The starting design is an antibody Fv modelled against a bacterial nucleotidyltransferase domain-containing protein.

Target sequence: MAADLKTISETIKNYANDVRHVMPVDKVILFGSYAKGTATEQSDIDICFFLQSFLGKRRVDILYELLELTHKYKGVYFEPTVFPTEEIERGNPFVQEILRTGIEL

Starting design: VH: QVQLVQSGAEVKKPGSSVKVSCKASGGTSNTYFLSWVRQAPGQGLEWMGRIWLSDGSTNYAQKFQGRVTITADKSTSTAYMELSSLRSEDTAVYYCARRQSLKSSYGFVWVMGVWGQGTAVTVSS VL: DIQMTQSPSSLSASVGDRVTITCRASQSISNLLSWYQQKPGKAPKLLIYAASNLQSGVPSRFSGSGSGTDFTLTITSLQPEDFATYYCQQYFTPPPTFGQGTKVEIK

H: and L: mark the binder's heavy and light chains, and target residues have no prefix. Numbering is sequential along each chain. All structures and binding effects here come from computation, not measurement.

The heavy chain lies across a target strand, where H:Arg99 forms a salt bridge with Asp26 and H:Asp55 with Lys27. H:Tyr106 and L:Leu32 rest on Leu55 in a loop, while L:Phe92 covers Val22, Met23 and Pro24. This design is the first lead.

## Design 1

Which binds more tightly, the starting design or its H:Arg99 to His variant?

Prediction: The starting design, by far. Arginine in CDR-H3 pairs with Asp26, and the variant has no reliable pose. Histidine is shorter and mostly uncharged, so it probably cannot replace that salt bridge.

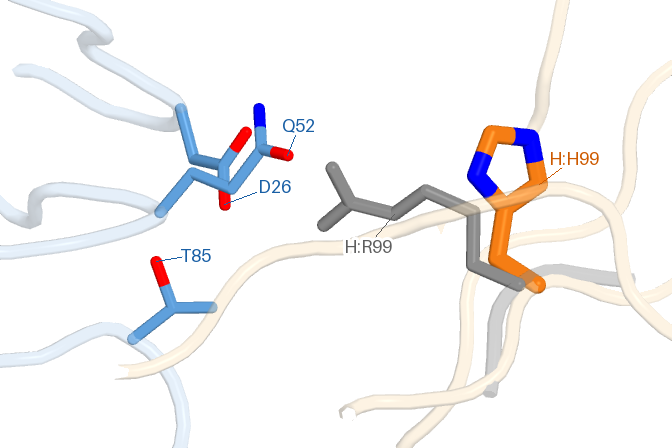
H:Arg99 to His on the earlier pose near Asp26, Gln52 and Thr85, with the old side chain gray, the new orange and target residues blue. These views use one predicted model apiece and draw its polar contacts as dashes; the discussion ignores those that don't recur across predictions.

## Design 2

What do H:Ser104 to Ala and L:Pro96 to Tyr do to the strength of the complex?

Prediction: They strengthen it. Neither residue at H:104 holds a steady target contact, while the tyrosine in CDR-L3 just reaches Asp26. Elsewhere, H:Trp110 gains a hydrogen bond to the Gln52 backbone and L:Phe92 extends to His21, though some other packing is lost. Neither swap can be credited alone, and both enter the current lead.

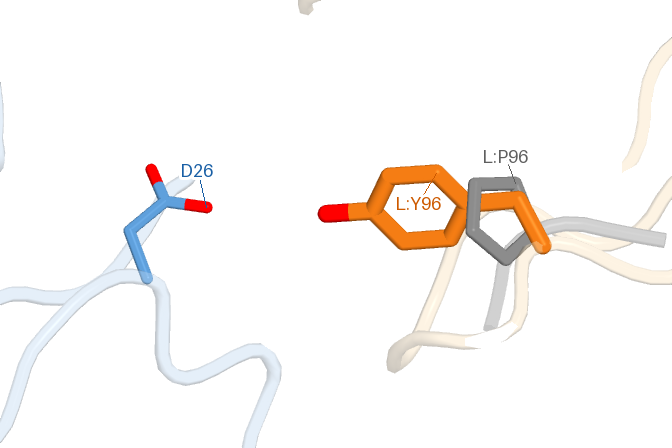
L:Pro96 to Tyr beside Asp26.

## Design 3

Is binding increased, decreased or unchanged by H:Tyr106 to Lys with L:Phe92 to Met?

Prediction: Greatly decreased. Lysine in CDR-H3 keeps the tyrosine's contact with Gly56 but loses Leu55. Methionine in CDR-L3 still covers Val22 through Pro24 but loses His21. Broad aromatic rings may suit these surfaces better than flexible chains.

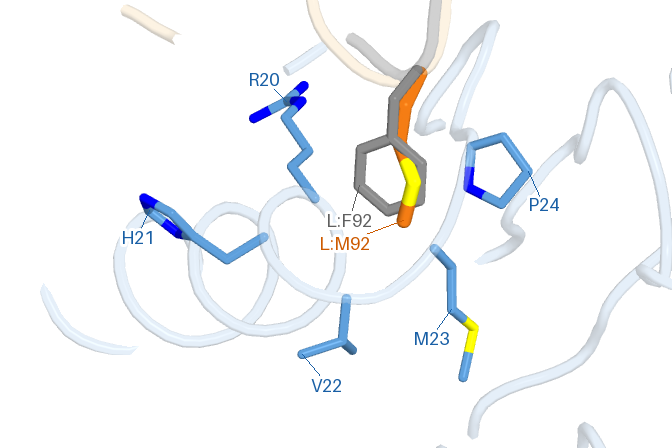
L:Phe92 to Met against Arg20 through Pro24.

## Design 4

Do H:Arg99 to Glu and L:Leu32 to Phe leave affinity intact?

Prediction: No, it drops sharply. The binder adopts a different pose, with the glutamate hydrogen-bonding to His21 and the CDR-L1 phenylalanine meeting Val22 instead of Pro24 and Leu55. Repulsion from Asp26, the arginine's former partner, plausibly contributes.

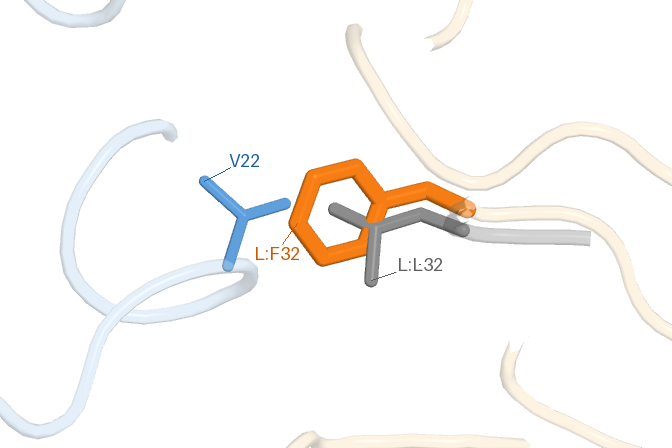
L:Leu32 to Phe near Val22, with the old binder laid onto the new pose.

## Design 5

Which binds more tightly, the current lead or a variant with H:Phe33 to Tyr and L:Thr93 to Asn?

Prediction: Neither; they look equivalent. The CDR-H1 ring still rests on Asp26 and adds a hydrogen bond to its backbone. Asparagine, like threonine, only grazes Arg20. The extra bond brings no evident net gain, and the lead stays.

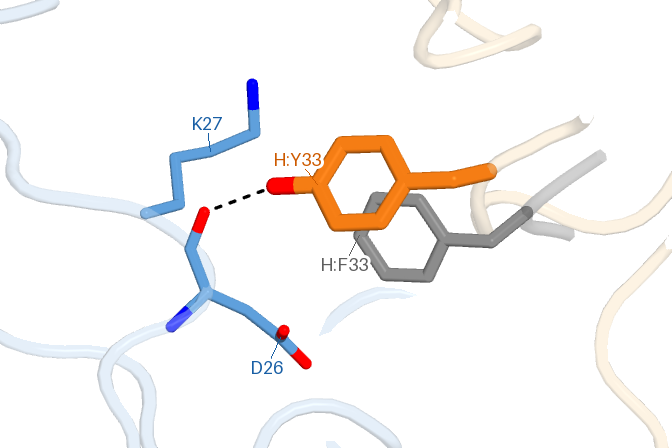
H:Phe33 to Tyr beside Asp26 and Lys27.

## Design 6

What do L:Leu32 to Gly and L:Tyr96 to Thr do to the complex?

Prediction: They weaken it severely. No dependable pose emerges. Glycine removes the hydrophobic side chain lying against Pro24 and Leu55, and threonine replaces the ring that brushed Asp26. Either change could be responsible.

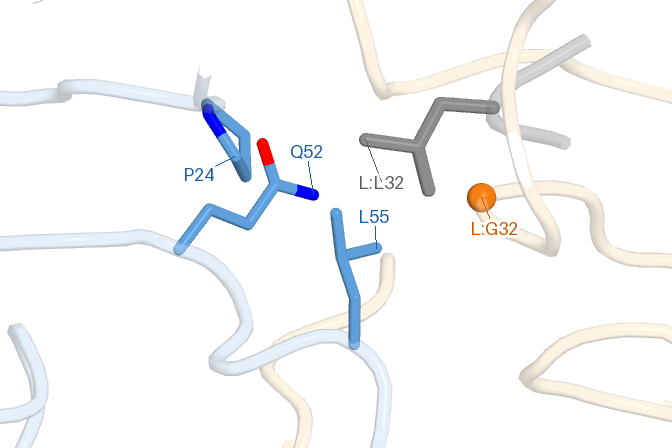
L:Leu32 to Gly near Pro24, Gln52 and Leu55.

## Design 7

Do H:Arg50 to Lys and H:Asp55 to Ile increase binding, decrease it or leave it unchanged?

Prediction: They decrease it. In the current lead, H:Arg50 makes a salt bridge with Asp26 and hydrogen-bonds to its backbone. Lysine keeps the charge but hardly reaches Asp26, and isoleucine gives up the Lys27 salt bridge. A new hydrogen bond from H:Ser54 to Glu89 apparently cannot offset these CDR-H2 losses.

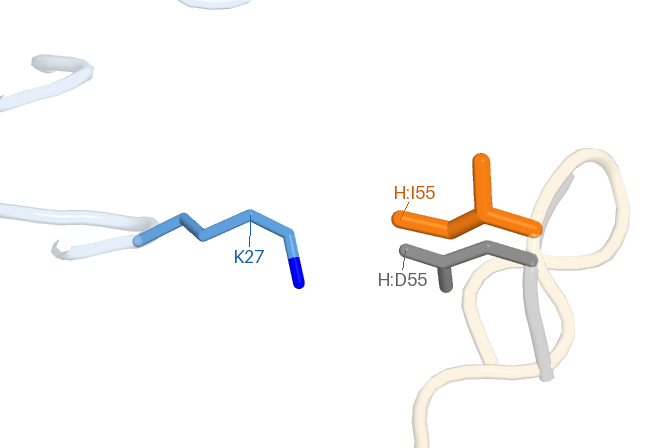
H:Asp55 to Ile beside Lys27.

## Design 8

Does H:Asp55 to Thr preserve affinity?

Prediction: No, it drops. Neutral threonine only skims Lys27, and H:Trp110 loses its hydrogen bond to Gln52. Although the aspartate sits near the like-charged Glu104, its attraction to Lys27 seems to outweigh that repulsion.

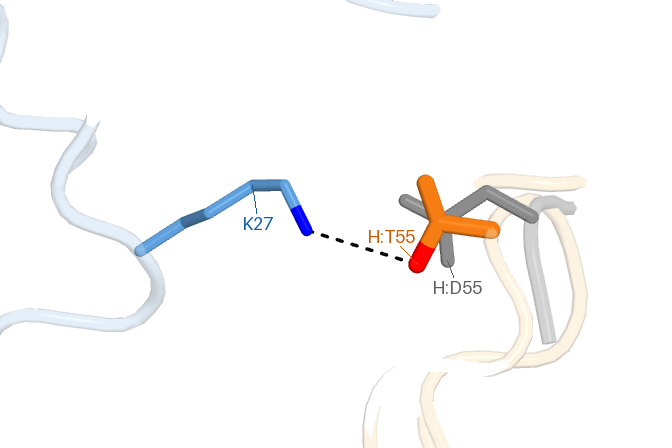
H:Asp55 to Thr beside Lys27.

## Design 9

Which binds more tightly, the current lead or a variant with H:Trp110 to Gln and L:Tyr91 to Phe?

Prediction: The variant. Glutamine in CDR-H3 still lies against Gln52 but lacks the tryptophan's hydrogen bond. Phenylalanine in CDR-L3 keeps the backbone hydrogen bond to Gln52 but loses the tyrosine's packing. These contacts do not explain the gain. Both swaps join the current lead.

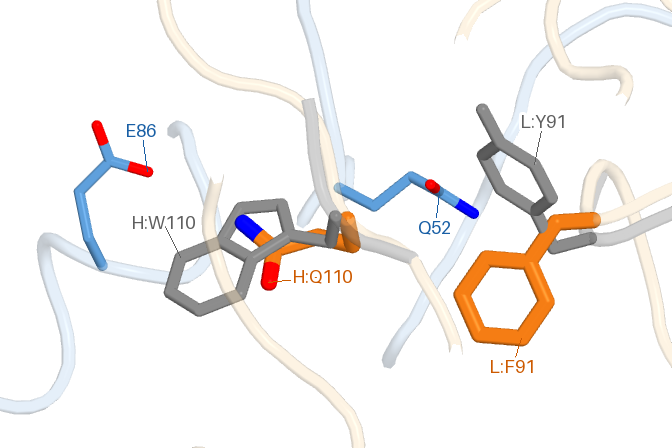
H:Trp110 to Gln and L:Tyr91 to Phe near Gln52 and Glu86.

## Design 10

What does H:Asp55 to Ile alone do to the strength of the complex?

Prediction: It weakens it greatly. The variant has no convincing pose. A hydrocarbon side chain offers Lys27 no countercharge, which again points to the salt bridge.

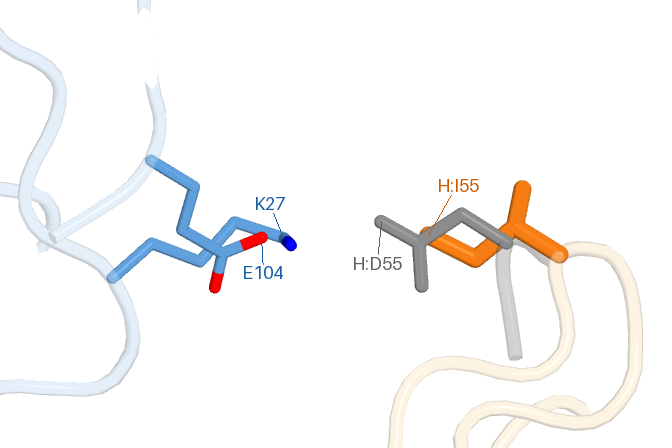
H:Asp55 to Ile on the earlier pose, near Lys27 and Glu104.

## Design 11

Is binding increased, decreased or unchanged by H:Ser29 to Thr with H:Asp55 to Ser?

Prediction: Sharply decreased. In the current lead, H:Ser29 in CDR-H1 hydrogen-bonds to Glu89 on a helix. Threonine retains a hydroxyl, but the variant's pose is too uncertain to show whether that bond survives. Losing the charge at H:55 could suffice to explain the drop.

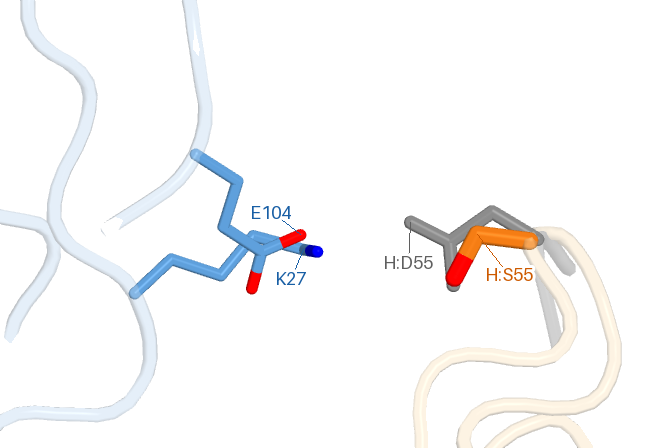
H:Asp55 to Ser on the earlier pose, near Lys27 and Glu104.

## Design 12

Does H:Ser57 to Phe leave affinity intact?

Prediction: No, it falls steeply. This CDR-H2 serine lightly touches Lys27 and Glu104, and the variant cannot be placed reliably. A bulky nonpolar ring may crowd these charged neighbours.

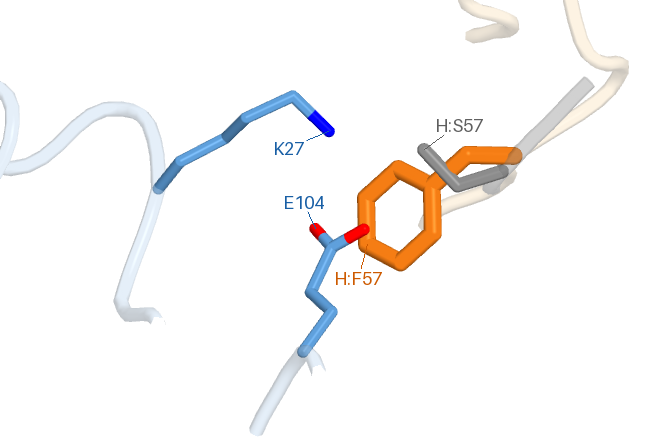
H:Ser57 to Phe on the earlier pose, near Lys27 and Glu104.

## Design 13

Which binds more tightly, the current lead or its H:Phe33 to Tyr variant?

Prediction: The current lead, by a wide margin. Phenylalanine rests on Asp26, while the variant lacks a trustworthy pose. Design 5 tolerated this tyrosine alongside L:Asn93 and before the swaps of design 9. Its effect may depend on that context, though the contacts do not show how.

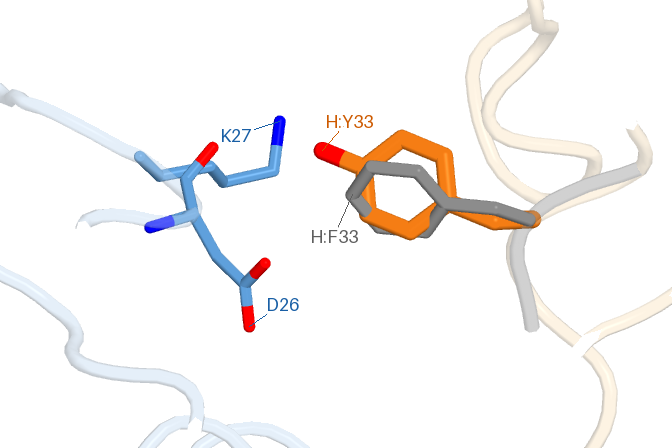
H:Phe33 to Tyr on the earlier pose, near Asp26 and Lys27.

## Design 14

What does L:Thr93 to Arg do to the complex?

Prediction: It strengthens it. Threonine in CDR-L3 only brushes Arg20, whereas arginine lies against His21 on the same helix. Its longer reach probably supplies useful packing, as no salt bridge appears. The swap enters the current lead.

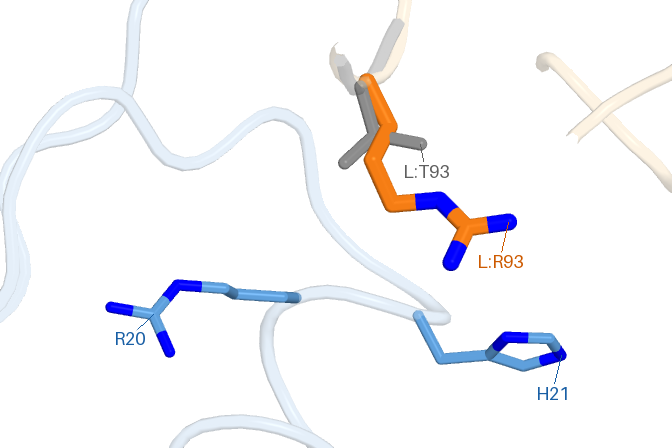
L:Thr93 to Arg beside Arg20 and His21.

## Design 15

Do H:Asp55 to Leu and L:Gln27 to Val increase binding, decrease it or leave it unchanged?

Prediction: They decrease it greatly. No credible pose is found. The CDR-L1 glutamine had only a marginal contact with His21, so losing the Lys27 salt bridge is the likelier cause.

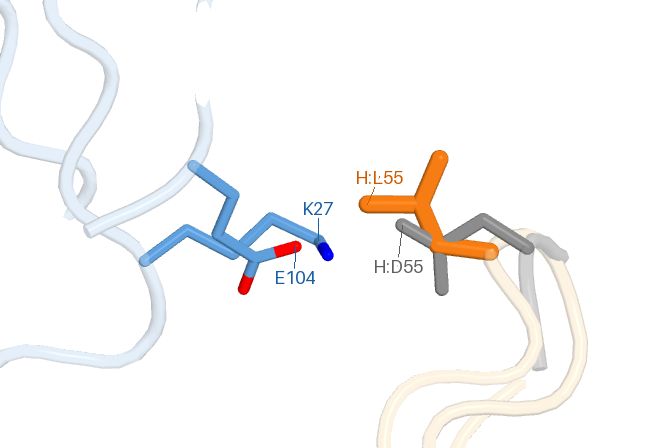
H:Asp55 to Leu on the earlier pose, near Lys27 and Glu104.

## Design 16

Does affinity hold up with L:Gln27 to Asn and L:Phe92 to Asn?

Prediction: No, it drops sharply. The pose shifts and L:27 loses its light touch on His21. Where phenylalanine covered His21 through Pro24, asparagine merely grazes Met23, Pro24 and Gln52. A small polar group seems a poor match for this largely nonpolar patch.

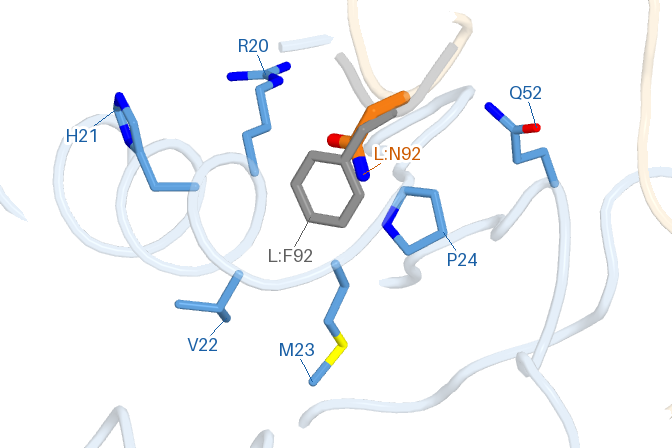
L:Phe92 to Asn near Arg20 through Pro24 and Gln52.

## Design 17

Which binds more tightly, the current lead or a variant with L:Asn31 to Trp and L:Phe92 to Val?

Prediction: The current lead, by far. Tryptophan in CDR-L1 turns a faint contact with Leu55 into packing. Valine gains a backbone hydrogen bond to Gln52 but covers only Pro24 of the ring's former patch, suggesting that hydrophobicity without size is insufficient.

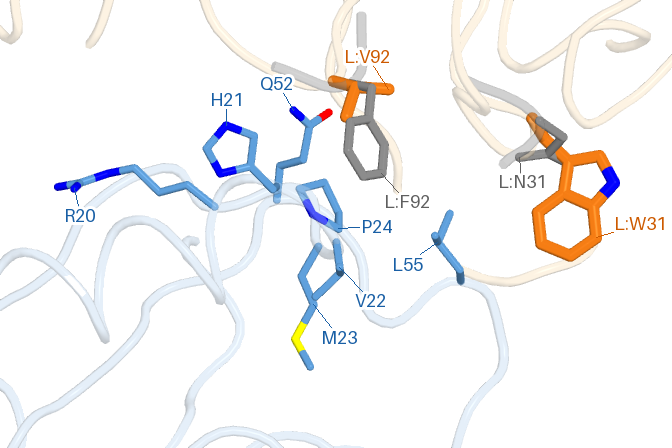
L:Phe92 to Val and L:Asn31 to Trp near Arg20 through Pro24, Gln52 and Leu55.

## The final design

Design 14 is the best overall, with a confidently modelled interface and far better predicted binding than the start. It carries H:Ser104 to Ala, H:Trp110 to Gln, L:Tyr91 to Phe, L:Thr93 to Arg and L:Pro96 to Tyr.

Final design: VH: QVQLVQSGAEVKKPGSSVKVSCKASGGTSNTYFLSWVRQAPGQGLEWMGRIWLSDGSTNYAQKFQGRVTITADKSTSTAYMELSSLRSEDTAVYYCARRQSLKASYGFVQVMGVWGQGTAVTVSS VL: DIQMTQSPSSLSASVGDRVTITCRASQSISNLLSWYQQKPGKAPKLLIYAASNLQSGVPSRFSGSGSGTDFTLTITSLQPEDFATYYCQQFFRPPYTFGQGTKVEIK

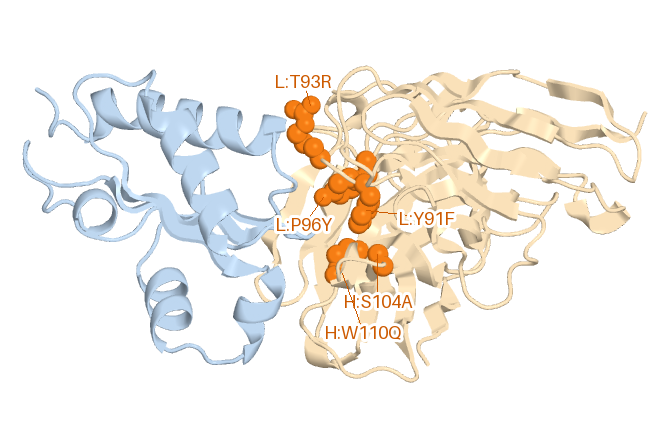
The final complex, with the target pale blue, the binder pale orange and side chains changed from the start as orange spheres.

## What does this target want from a binder?

The predictions favor opposite charges facing the target's strand: arginine at H:99 for Asp26 and aspartate at H:55 for Lys27. They also favor phenylalanine at L:92 across His21 through Pro24, leucine at L:32 and tyrosine at H:106 against Leu55, and arginine at H:50, although these were only changed in paired swaps. The long arginine at L:93 adds packing on His21, and Gln52 is well served by H:Gln110 with L:Phe91.

They disfavor neutralizing either salt bridge, replacing the L:92 ring with a smaller or more flexible side chain, and putting a bulky ring at H:57. In the final background, phenylalanine looks safer than tyrosine at H:33, even though tyrosine can offer an extra hydrogen bond.